# Reading an Interface: Designing a Minibinder Against a Glyoxalase-Family Protein

The target is a lactoylglutathione lyase family protein from Chamaesiphon, a cyanobacterium; the sequence shown may be only one domain of it. The family's namesake enzyme helps cells dispose of toxic methylglyoxal.

Target sequence: MNLKYIYTRLHVQNYLDCKRFYQDILGLKVSLANDAEEYAEFDAGATKITILNRARLKDYVDSIESATYDRNDAKIILTFAVPNLDDAIAQLKAKGVVVFSSPWQFSDDGLAGGWLSAGIRDPDGNIIELQQILS

The site combines strands and loops. Its strands supply target residues Trp104, Gln105, Phe106, Trp115, Ser117, Ala118, Gly119, Arg121, Ile127 and Glu129. Its loops supply Ala74, Ile77, Phe100, Ser101, Ser102, Pro103, Ser107, Asp108, Asp109, Leu111, Ala112 and Gly113. The surface is therefore part greasy and aromatic, part acidic.

The binder is a 70-residue minibinder that meets this site with two helices, helix 2 and helix 3.

Starting design: GVDEEERAIRGFVRRQVEASDNLPRILYAIGQEIMTRNLLKGGVLTSDELSELAERAKALARKLLAEKRQ

Backbone model:
């Protein structure tokens, strides 16, 4: 098998809010958008992030086990590298984004370097980690 | 709090030392586990608390690794 990872699809409750978040707040380039179908794709570097209105799942399946979900039930974390975490946080805060996980530097006692990390959420509650690699 | 999170992560630290002698890999895994747990719990620890937890977890890893090598 020669698998190639091409995108992750998020099934969101807040399509327009999430589109604004990924496009305007995070600054990702929209590679495809169809607002009538409530679907969008964003370039995220090595791959794409896509969003689809969760209500559209009825077009693919007879039922959905849950129409709602809780951020505490998160199955994934989206991690983006940033060149400078302090600058990224300042820009996100200026745009009204809450940094719910305080900026933290992990030190590996100098063995290989460390990293800085912080956590935000998209409007649907999906966890996004921002990471600056040190060294 | 930090005491509760240290108790919760102690088993993870032990398993890392059991599986590897490579201290840099063990320390990296500890940092990633601490951050992952904090993100999934909604960022309940402050930066100072995360640093304290990390120092306790690293100290435990070094102790267990030294005992394993004896």
């Amino acid at each position: 098998m020669n698998l190639k990872y091409i995108y992750t699809r998020l099934h969101v409750q807040n399509y327009l809010d999430c589109k604004r978040f990924y496009q305007d707040i995070l600054g990702l380039k929209v590679s495809l958008a169809n607002d009538a179908e409530e679907y969008a794709e964003f370039d995220a570097g090595a791959t794409k992030i896509t969003i689809l209105n969760r209500a559209r799942l009825k077009d693919y399946v007879d039922s959905i086990e849950s129409a709602t979900y809780d951020r505490n039930d998160a199955k994934i974390i989206l991690t983006f590298a940033v060149p400078n975490l302090d600058d990224a946080i300042a820009q996100l805060k200026a745009k009204g984004v809450v940094v719910f996980s305080s900026p933290w530097q992990f030190s590996d006692d100098g063995l290989a370097g460390g990293w800085l990390s912080a956590g935000i959420r998209d409007p649907d509650g999906n966890i996004i980690e921002l990471q600056q690699i040190l060294s | 709090g930090v005491d509760e999170e240290e108790r919760a992560i102690r088993g993870f630290v032990r398993r890392q030392v059991e599986a590897s002698d490579n201290l840099p890999r063990i320390l990296y895994a500890i940092g990633q586990e601490i951050m992952t747990r904090n993100l999934l719990k909604g960022g309940v620890l402050t930066s100072d608390e995360l640093s304290e937890l990390a120092e306790r977890a690293k100290a435990l890893a070094r102790k267990l690794l030294a005992e394993k090598r004896q």

In the starting model, binder residues Leu23, Pro24 and Leu27 sit near the target's Leu111, while Ile34, Met35, Leu50 and Ala54 gather around its Trp104. Binder Leu39 reaches Ile77, Phe100, Ile127 and Glu129. On helix 3, binder Lys58 and Arg62 form salt bridges with the target's Asp109.

Every structure and every verdict below is computed; nothing here has been measured in a laboratory. Each design changes the running best, which is replaced only when a new design is predicted to beat it.

## 1. L39F

What happens when a larger, aromatic side chain replaces leucine on helix 2? Binder Leu39 touches the target's Ile77, Phe100, Ile127 and Glu129.

Result: The design is predicted to bind more weakly, so Leu39 stays. Phe39 keeps all four contacts and adds Ser101, Ala118 and Gly119, but neighbouring binder Leu40 loses Ile77. Perhaps the bulkier ring fits this patch less well; more contacts do not make a better design here.

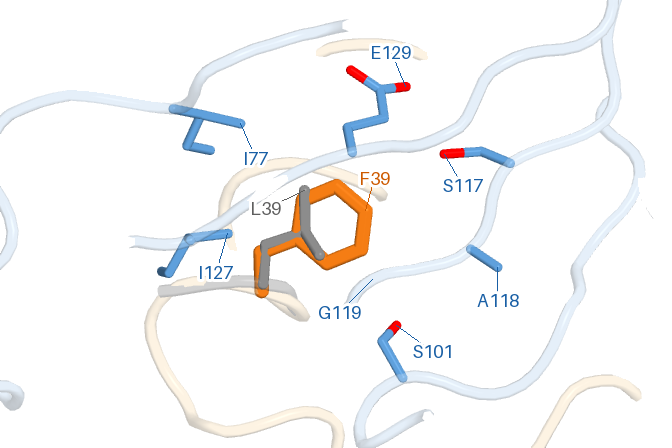
Close-up of L39F with target residues Ile77, Ser101, Ser117, Ala118, Gly119, Ile127 and Glu129; the old side chain is gray, the new one orange and the target blue. These views use one predicted model apiece and draw its polar contacts as dashes; the discussion ignores those that don't recur across predictions.

## 2. L27F + N38H

Can two helix 2 mutations alter both ends of the contact surface? Binder Leu27 rests against the target's Asp108 and Leu111, while binder Asn38 has only a marginal contact with Ser101.

Result: The modelled interface improves, and both mutations enter the running best. Phe27 keeps its two contacts and gains Asp109; His38 forms a hydrogen bond to Ser101. A larger nonpolar surface beside Leu111 and a new polar contact may both help, but the pair does not reveal either one's share.

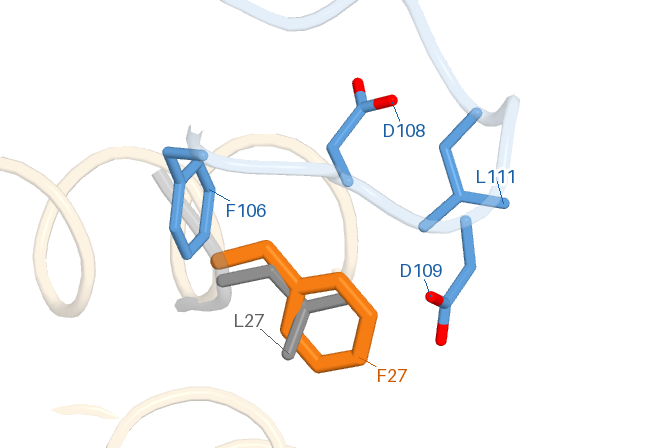
Close-up of L27F with target residues Phe106, Asp108, Asp109 and Leu111.

## 3. G42F

Should the loop after helix 2 carry a large side chain? Binder Gly42 has no side chain beyond hydrogen, and only grazes the target's Phe100 and Arg121.

Result: This is expected to be a weaker binder, and Gly42 is kept. Phe42 makes fuller contact with Phe100 and Arg121 and also reaches Asn72 and Ile127. These gains do not explain the drop; a cost to the loop from the added bulk is possible, but the contacts cannot show it.

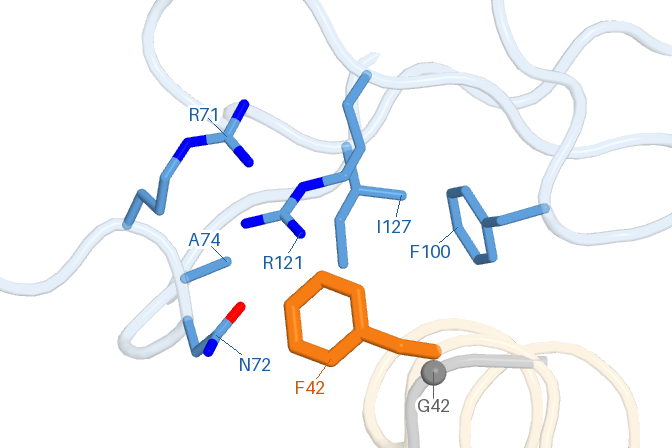
Close-up of G42F with target residues Arg71, Asn72, Ala74, Phe100, Arg121 and Ile127.

## 4. L40H + G42A

Would a polar ring at position 40 work alongside a small methyl group at position 42? Binder Leu40 contacts the target's Ile77, and binder Gly42 lies at the edge of Phe100 and Arg121.

Result: Computed binding goes down, and neither mutation is carried forward. His40 touches Ala74, Ile77 and Ile127, while Ala42 keeps only a slight contact with Phe100. One plausible reason is that a polar ring suits these nonpolar neighbours less well than leucine, though the two mutations cannot be separated.

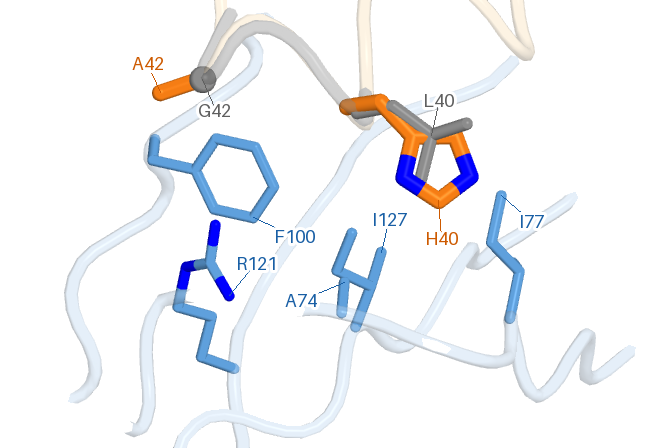
Close-up of L40H and G42A with target residues Ala74, Ile77, Phe100, Arg121 and Ile127.

## 5. F27L + L50I

How much do two nonpolar swaps matter when neither changes charge? Binder Phe27 touches the target's Asp108, Asp109 and Leu111; binder Leu50, on helix 3, touches Trp104.

Result: The design is inferior by a wide margin, and both original residues stay. The model no longer places the binder reliably, so there are no new contacts to interpret. Leu27 was also present in the starting design, which had a readable interface, so the contacts do not explain the collapse or assign it to either mutation.

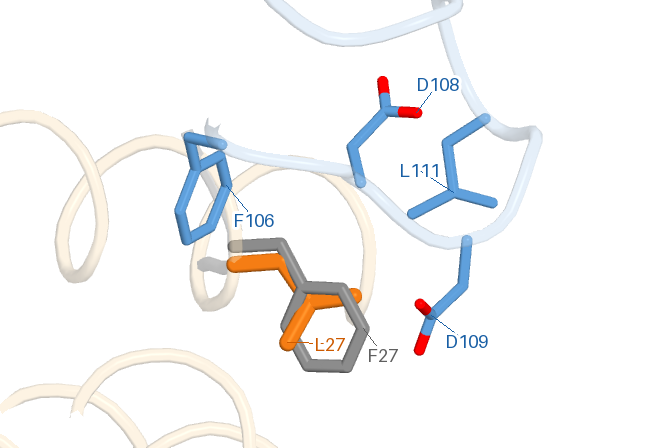
Close-up of F27L with target residues Phe106, Asp108, Asp109 and Leu111.

## 6. L39F + L40A

If position 39 grows while position 40 shrinks, does the exchange balance? Binder Leu39 spans the target's Ile77, Phe100, Ile127 and Glu129, and its neighbour Leu40 contacts Ile77.

Result: No: the modelled interface deteriorates sharply, and the running best is unchanged. Phe39 gains Ser101, Ala118 and Gly119, but Ala40 has no lasting contact. Elsewhere, binder Met35 loses Ser117 and Ala118, and Lys58 loses Phe106. Losing nonpolar surface at position 40 may contribute, on top of the cost already predicted for L39F alone.

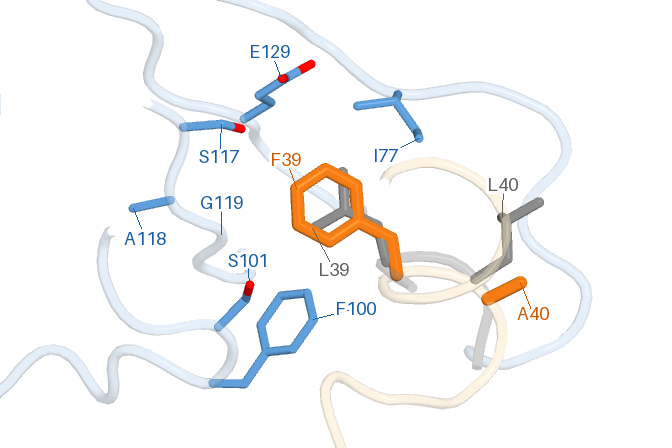
Close-up of L39F and L40A with target residues Ile77, Phe100, Ser101, Ser117, Ala118, Gly119 and Glu129.

## 7. S51T

Does an extra methyl group matter beside a hydrogen bond? On helix 3, binder Ser51 forms a hydrogen bond with the target's Trp104.

Result: Computed binding is essentially level, so the running best keeps Ser51. Thr51 preserves the bond to Trp104. Both side chains carry a hydroxyl group, which probably explains why they are interchangeable here.

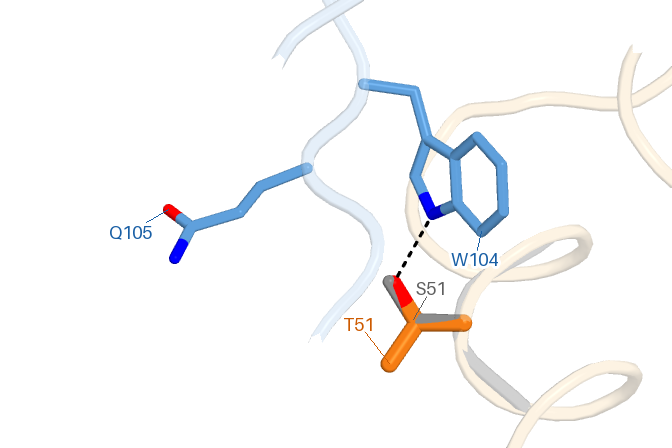
Close-up of S51T with target residues Trp104 and Gln105.

## 8. S51V + K58M

What if two polar helix 3 residues become nonpolar? Binder Ser51 hydrogen-bonds to the target's Trp104. Binder Lys58 touches Phe106 and Asp109, forms a salt bridge with Asp109, and hydrogen-bonds to the backbone of Ser107.

Result: The design is predicted to bind far more weakly, and both mutations are dropped. Val51 merely skims Gln105, while Met58 touches Phe106 and Asp108 without the salt bridge or hydrogen bond. Binder Phe27 also loses Asp109, and Met35 loses Ala118. Removing polar and charged partners is a likely cause, with the shares unresolved.

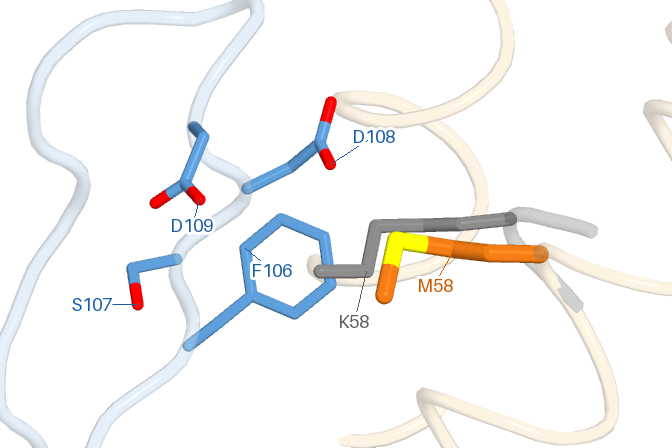
Close-up of K58M with target residues Phe106, Ser107, Asp108 and Asp109.

## 9. P24A + S47P

Can proline leave one helix and enter another? Binder Pro24, on helix 2, touches the target's Leu111. Binder Ser47, on helix 3, touches Trp104 and hydrogen-bonds to the backbone of Pro103.

Result: This pair is superior by the score and becomes part of the running best. Ala24 retains Leu111; Pro47 gives up the hydrogen bond but keeps Trp104 and adds Ser102. Proline's nonpolar surface may suit Trp104, although the gain belongs to the pair and cannot be divided.

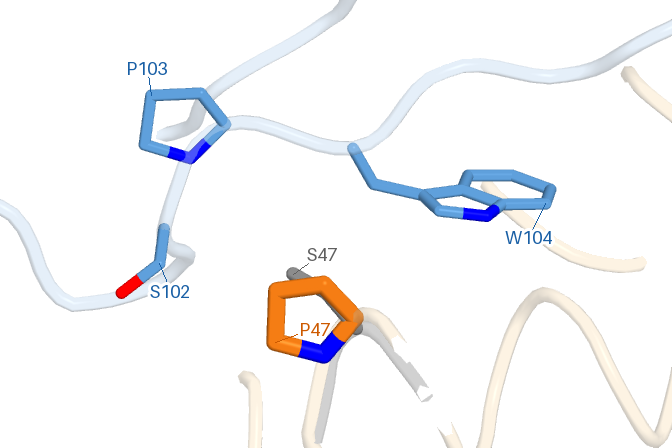
Close-up of S47P with target residues Ser102, Pro103 and Trp104.

## 10. R69N

Does a charge near the binder's far end matter? Binder Arg69, late in helix 3, has no lasting contact with the target.

Result: The prediction hardly moves, and Arg69 remains. Asn69 makes no lasting contact either. With no partner before or after, the loss of a positive charge has little visible reason to matter.

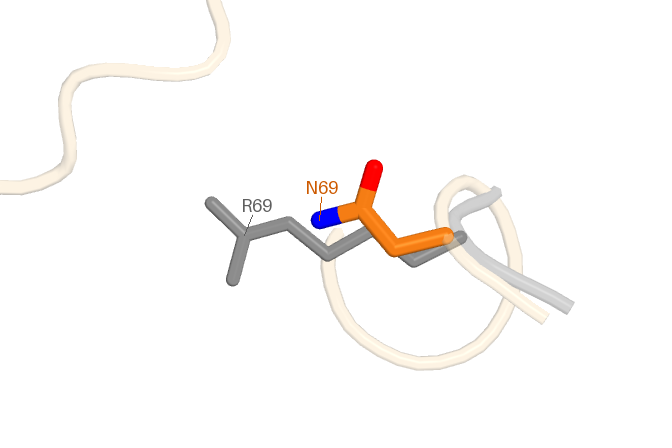
Close-up of R69N, with no target residue close enough to be drawn.

## 11. L39F + K58F

Can aromatic rings serve at both positions 39 and 58? Binder Leu39 touches the target's Ile77, Phe100, Ile127 and Glu129. Binder Lys58 contacts Phe106 and pairs with Asp109, while also hydrogen-bonding to the Ser107 backbone.

Result: Computed binding falls steeply, and neither ring is adopted. The binder's placement is no longer dependable, so new contacts cannot be read. Phenylalanine cannot replace lysine's positive charge near Asp109, a plausible part of the problem, but the mutations were made together.

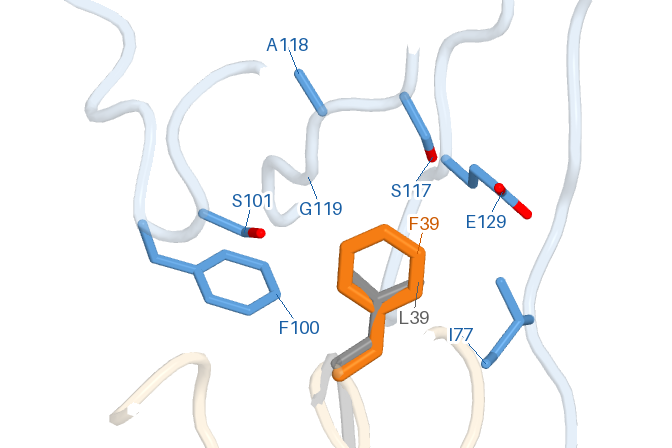
Close-up of L39F with target residues Ile77, Phe100, Ser101, Ser117, Ala118, Gly119 and Glu129.

## 12. S51T, on the updated design

Does this exchange behave differently now that Ala24 and Pro47 are present? Binder Ser51 still hydrogen-bonds to the target's Trp104.

Result: The two versions are again nearly equal by prediction, and Ser51 stays. Thr51 makes the same hydrogen bond. The shared hydroxyl remains the simplest explanation, now in two backgrounds.

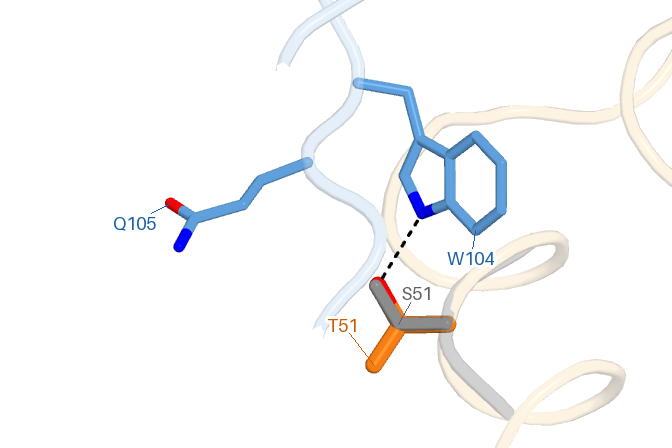
Close-up of S51T with target residues Trp104 and Gln105.

## 13. Y28Q

What does a flexible amide offer in place of an aromatic ring? Binder Tyr28 touched the target's Trp115 in the starting model, but has no lasting contact in the running best.

Result: The design is predicted to bind more tightly, and Gln28 is carried forward. It forms hydrogen bonds with the side chains of Asp108 and Trp115 and with the backbone of Gly113. Since this is a single mutation, the predicted gain belongs to it; the new polar contacts are the likely reason.

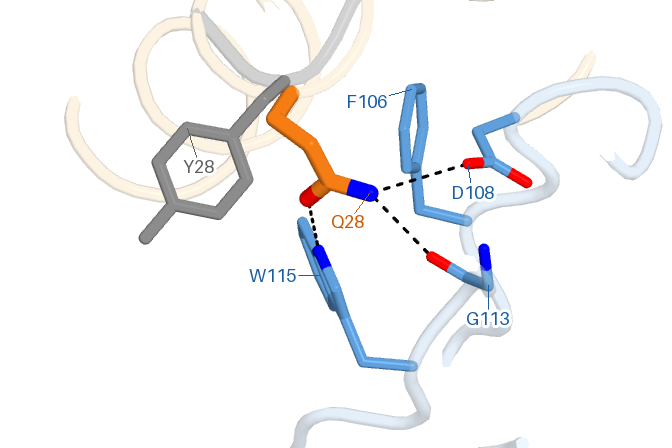
Close-up of Y28Q with target residues Phe106, Asp108, Gly113 and Trp115.

## 14. L39R + K58R

Can arginine work at both positions? Binder Leu39 lies among the target's Ile77, Phe100, Ile127 and Glu129. Binder Lys58 touches Phe106, pairs with Asp109 and hydrogen-bonds to the Ser107 backbone.

Result: The modelled interface deteriorates severely, and both arginines are rejected. The binder again lacks a dependable placement, leaving no new contacts to read. A charged side chain at position 39 may sit poorly among mostly nonpolar neighbours, but this pair cannot test that alone.

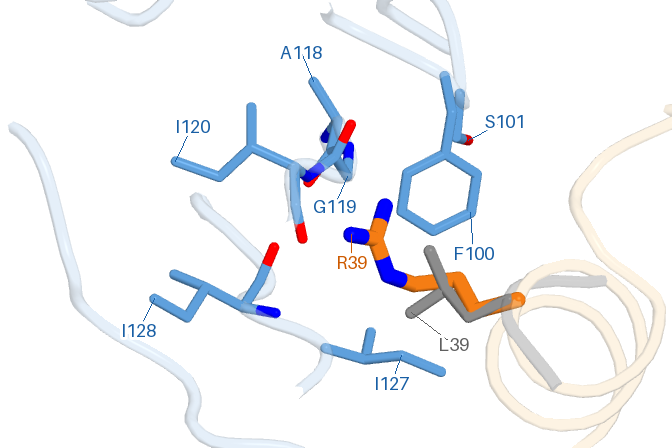
Close-up of L39R, laid onto the earlier design's pose, with target residues Phe100, Ser101, Ala118, Gly119, Ile120, Ile127 and Ile128.

## 15. A24Y + G31L

Is there room for more bulk on helix 2? Binder Ala24 touches the target's Leu111, while Gly31 has only slight contact with Trp104, Phe106 and Trp115.

Result: The pair is expected to be a much weaker binder, so Ala24 and Gly31 remain. Tyr24 adds Ala112, and Leu31 makes full contact with all three aromatic residues. Yet binder Gln28 loses every hydrogen bond and instead lies against Trp115. The added bulk may have displaced it, though which mutation is responsible is unknown.

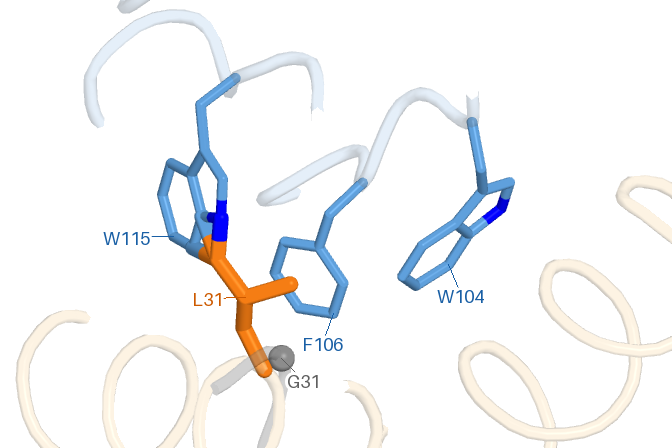
Close-up of G31L with target residues Trp104, Phe106 and Trp115.

## 16. K58R

If the positive charge is kept, does the choice of side chain still matter? Binder Lys58 contacts the target's Phe106, forms a salt bridge with Asp109 and hydrogen-bonds to the Ser107 backbone.

Result: It matters greatly: computed binding drops far below the running best, and Lys58 stays. Arg58 keeps the hydrogen bond to Ser107 but loses Phe106 and the Asp109 salt bridge. Arginine's different size and shape may prevent it from replacing lysine, even with the same charge.

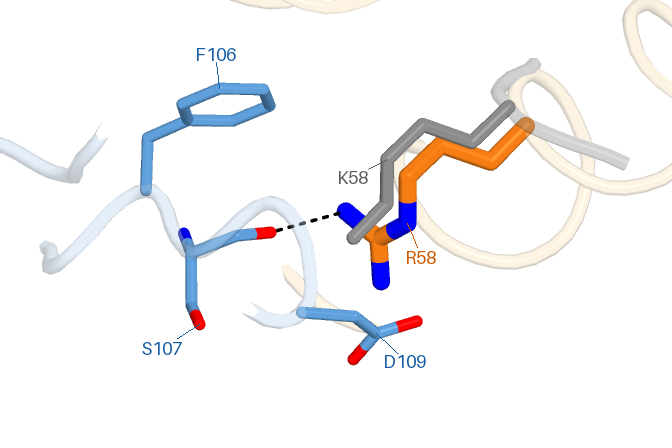
Close-up of K58R with target residues Phe106, Ser107 and Asp109.

## 17. M35I

Can a branched nonpolar residue replace a flexible one? Binder Met35 touches the target's Trp104, Trp115, Ser117 and Ala118.

Result: The score is practically unchanged, and Met35 is retained. Ile35 keeps Trp104, Trp115 and Ser117 but loses Ala118, while binder Leu39 loses Ile127. Both residues are nonpolar, which may be enough to preserve most of the contribution.

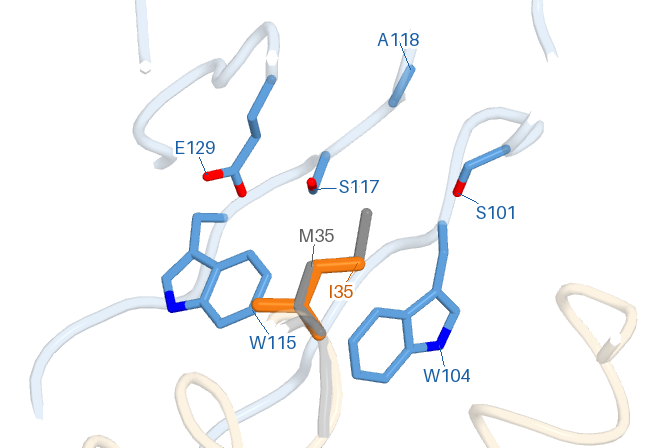
Close-up of M35I with target residues Ser101, Trp104, Trp115, Ser117, Ala118 and Glu129.

## The overall best

The overall best is the design reached with Y28Q. It carries L27F + N38H + P24A + S47P + Y28Q and is predicted to bind far more tightly than the starting design.

Final design: GVDEEERAIRGFVRRQVEASDNLARIFQAIGQEIMTRHLLKGGVLTPDELSELAERAKALARKLLAEKRQ

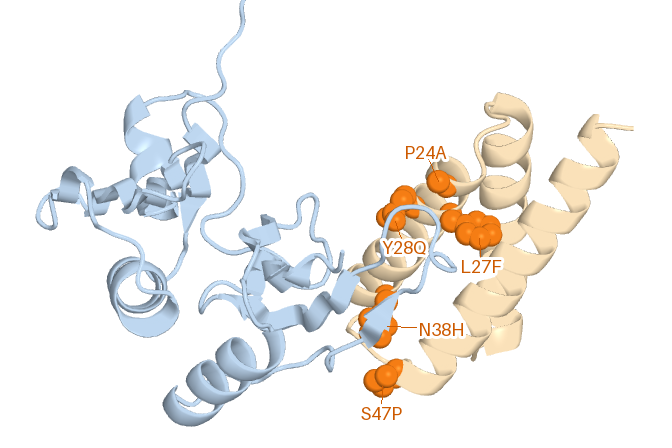
The whole final complex, with the target pale blue, the binder pale orange and the side chains that differ from the start shown as orange spheres.

## What this target wants from a binder

The predictions favor a nonpolar helix 2 with a few well-placed polar groups. At binder position 39, leucine suits the patch around the target's Ile77, Phe100 and Ile127; phenylalanine is worse alone, and every pair that changes this position also loses. Leucine at position 40 looks useful, but its replacements were tested only in pairs. Position 35 accepts methionine or isoleucine beside Trp104 and Trp115.

Near Asp108 and Gly113, glutamine at position 28 has the clearest support, because it was tested alone. Phenylalanine at 27 and histidine at 38 arrived together, as did alanine at 24 and proline at 47, so their individual value is uncertain.

On helix 3, lysine at position 58 is the residue to protect. It combines contact with Phe106, a salt bridge to Asp109 and a hydrogen bond to the Ser107 backbone; even arginine fares much worse. Position 51 favors a hydroxyl group facing Trp104, from serine or threonine; valine lost only as part of a pair. Leucine at 50 is a sensible default, though its one replacement was also paired.

Avoid judging a mutation by contact count alone: phenylalanine at 39 or 42 gains contacts and still scores worse. Be wary of bulk at 24 and 31, where a paired change cost Gln28 its hydrogen bonds. Position 69, away from the target, appears to tolerate change but offers little to gain.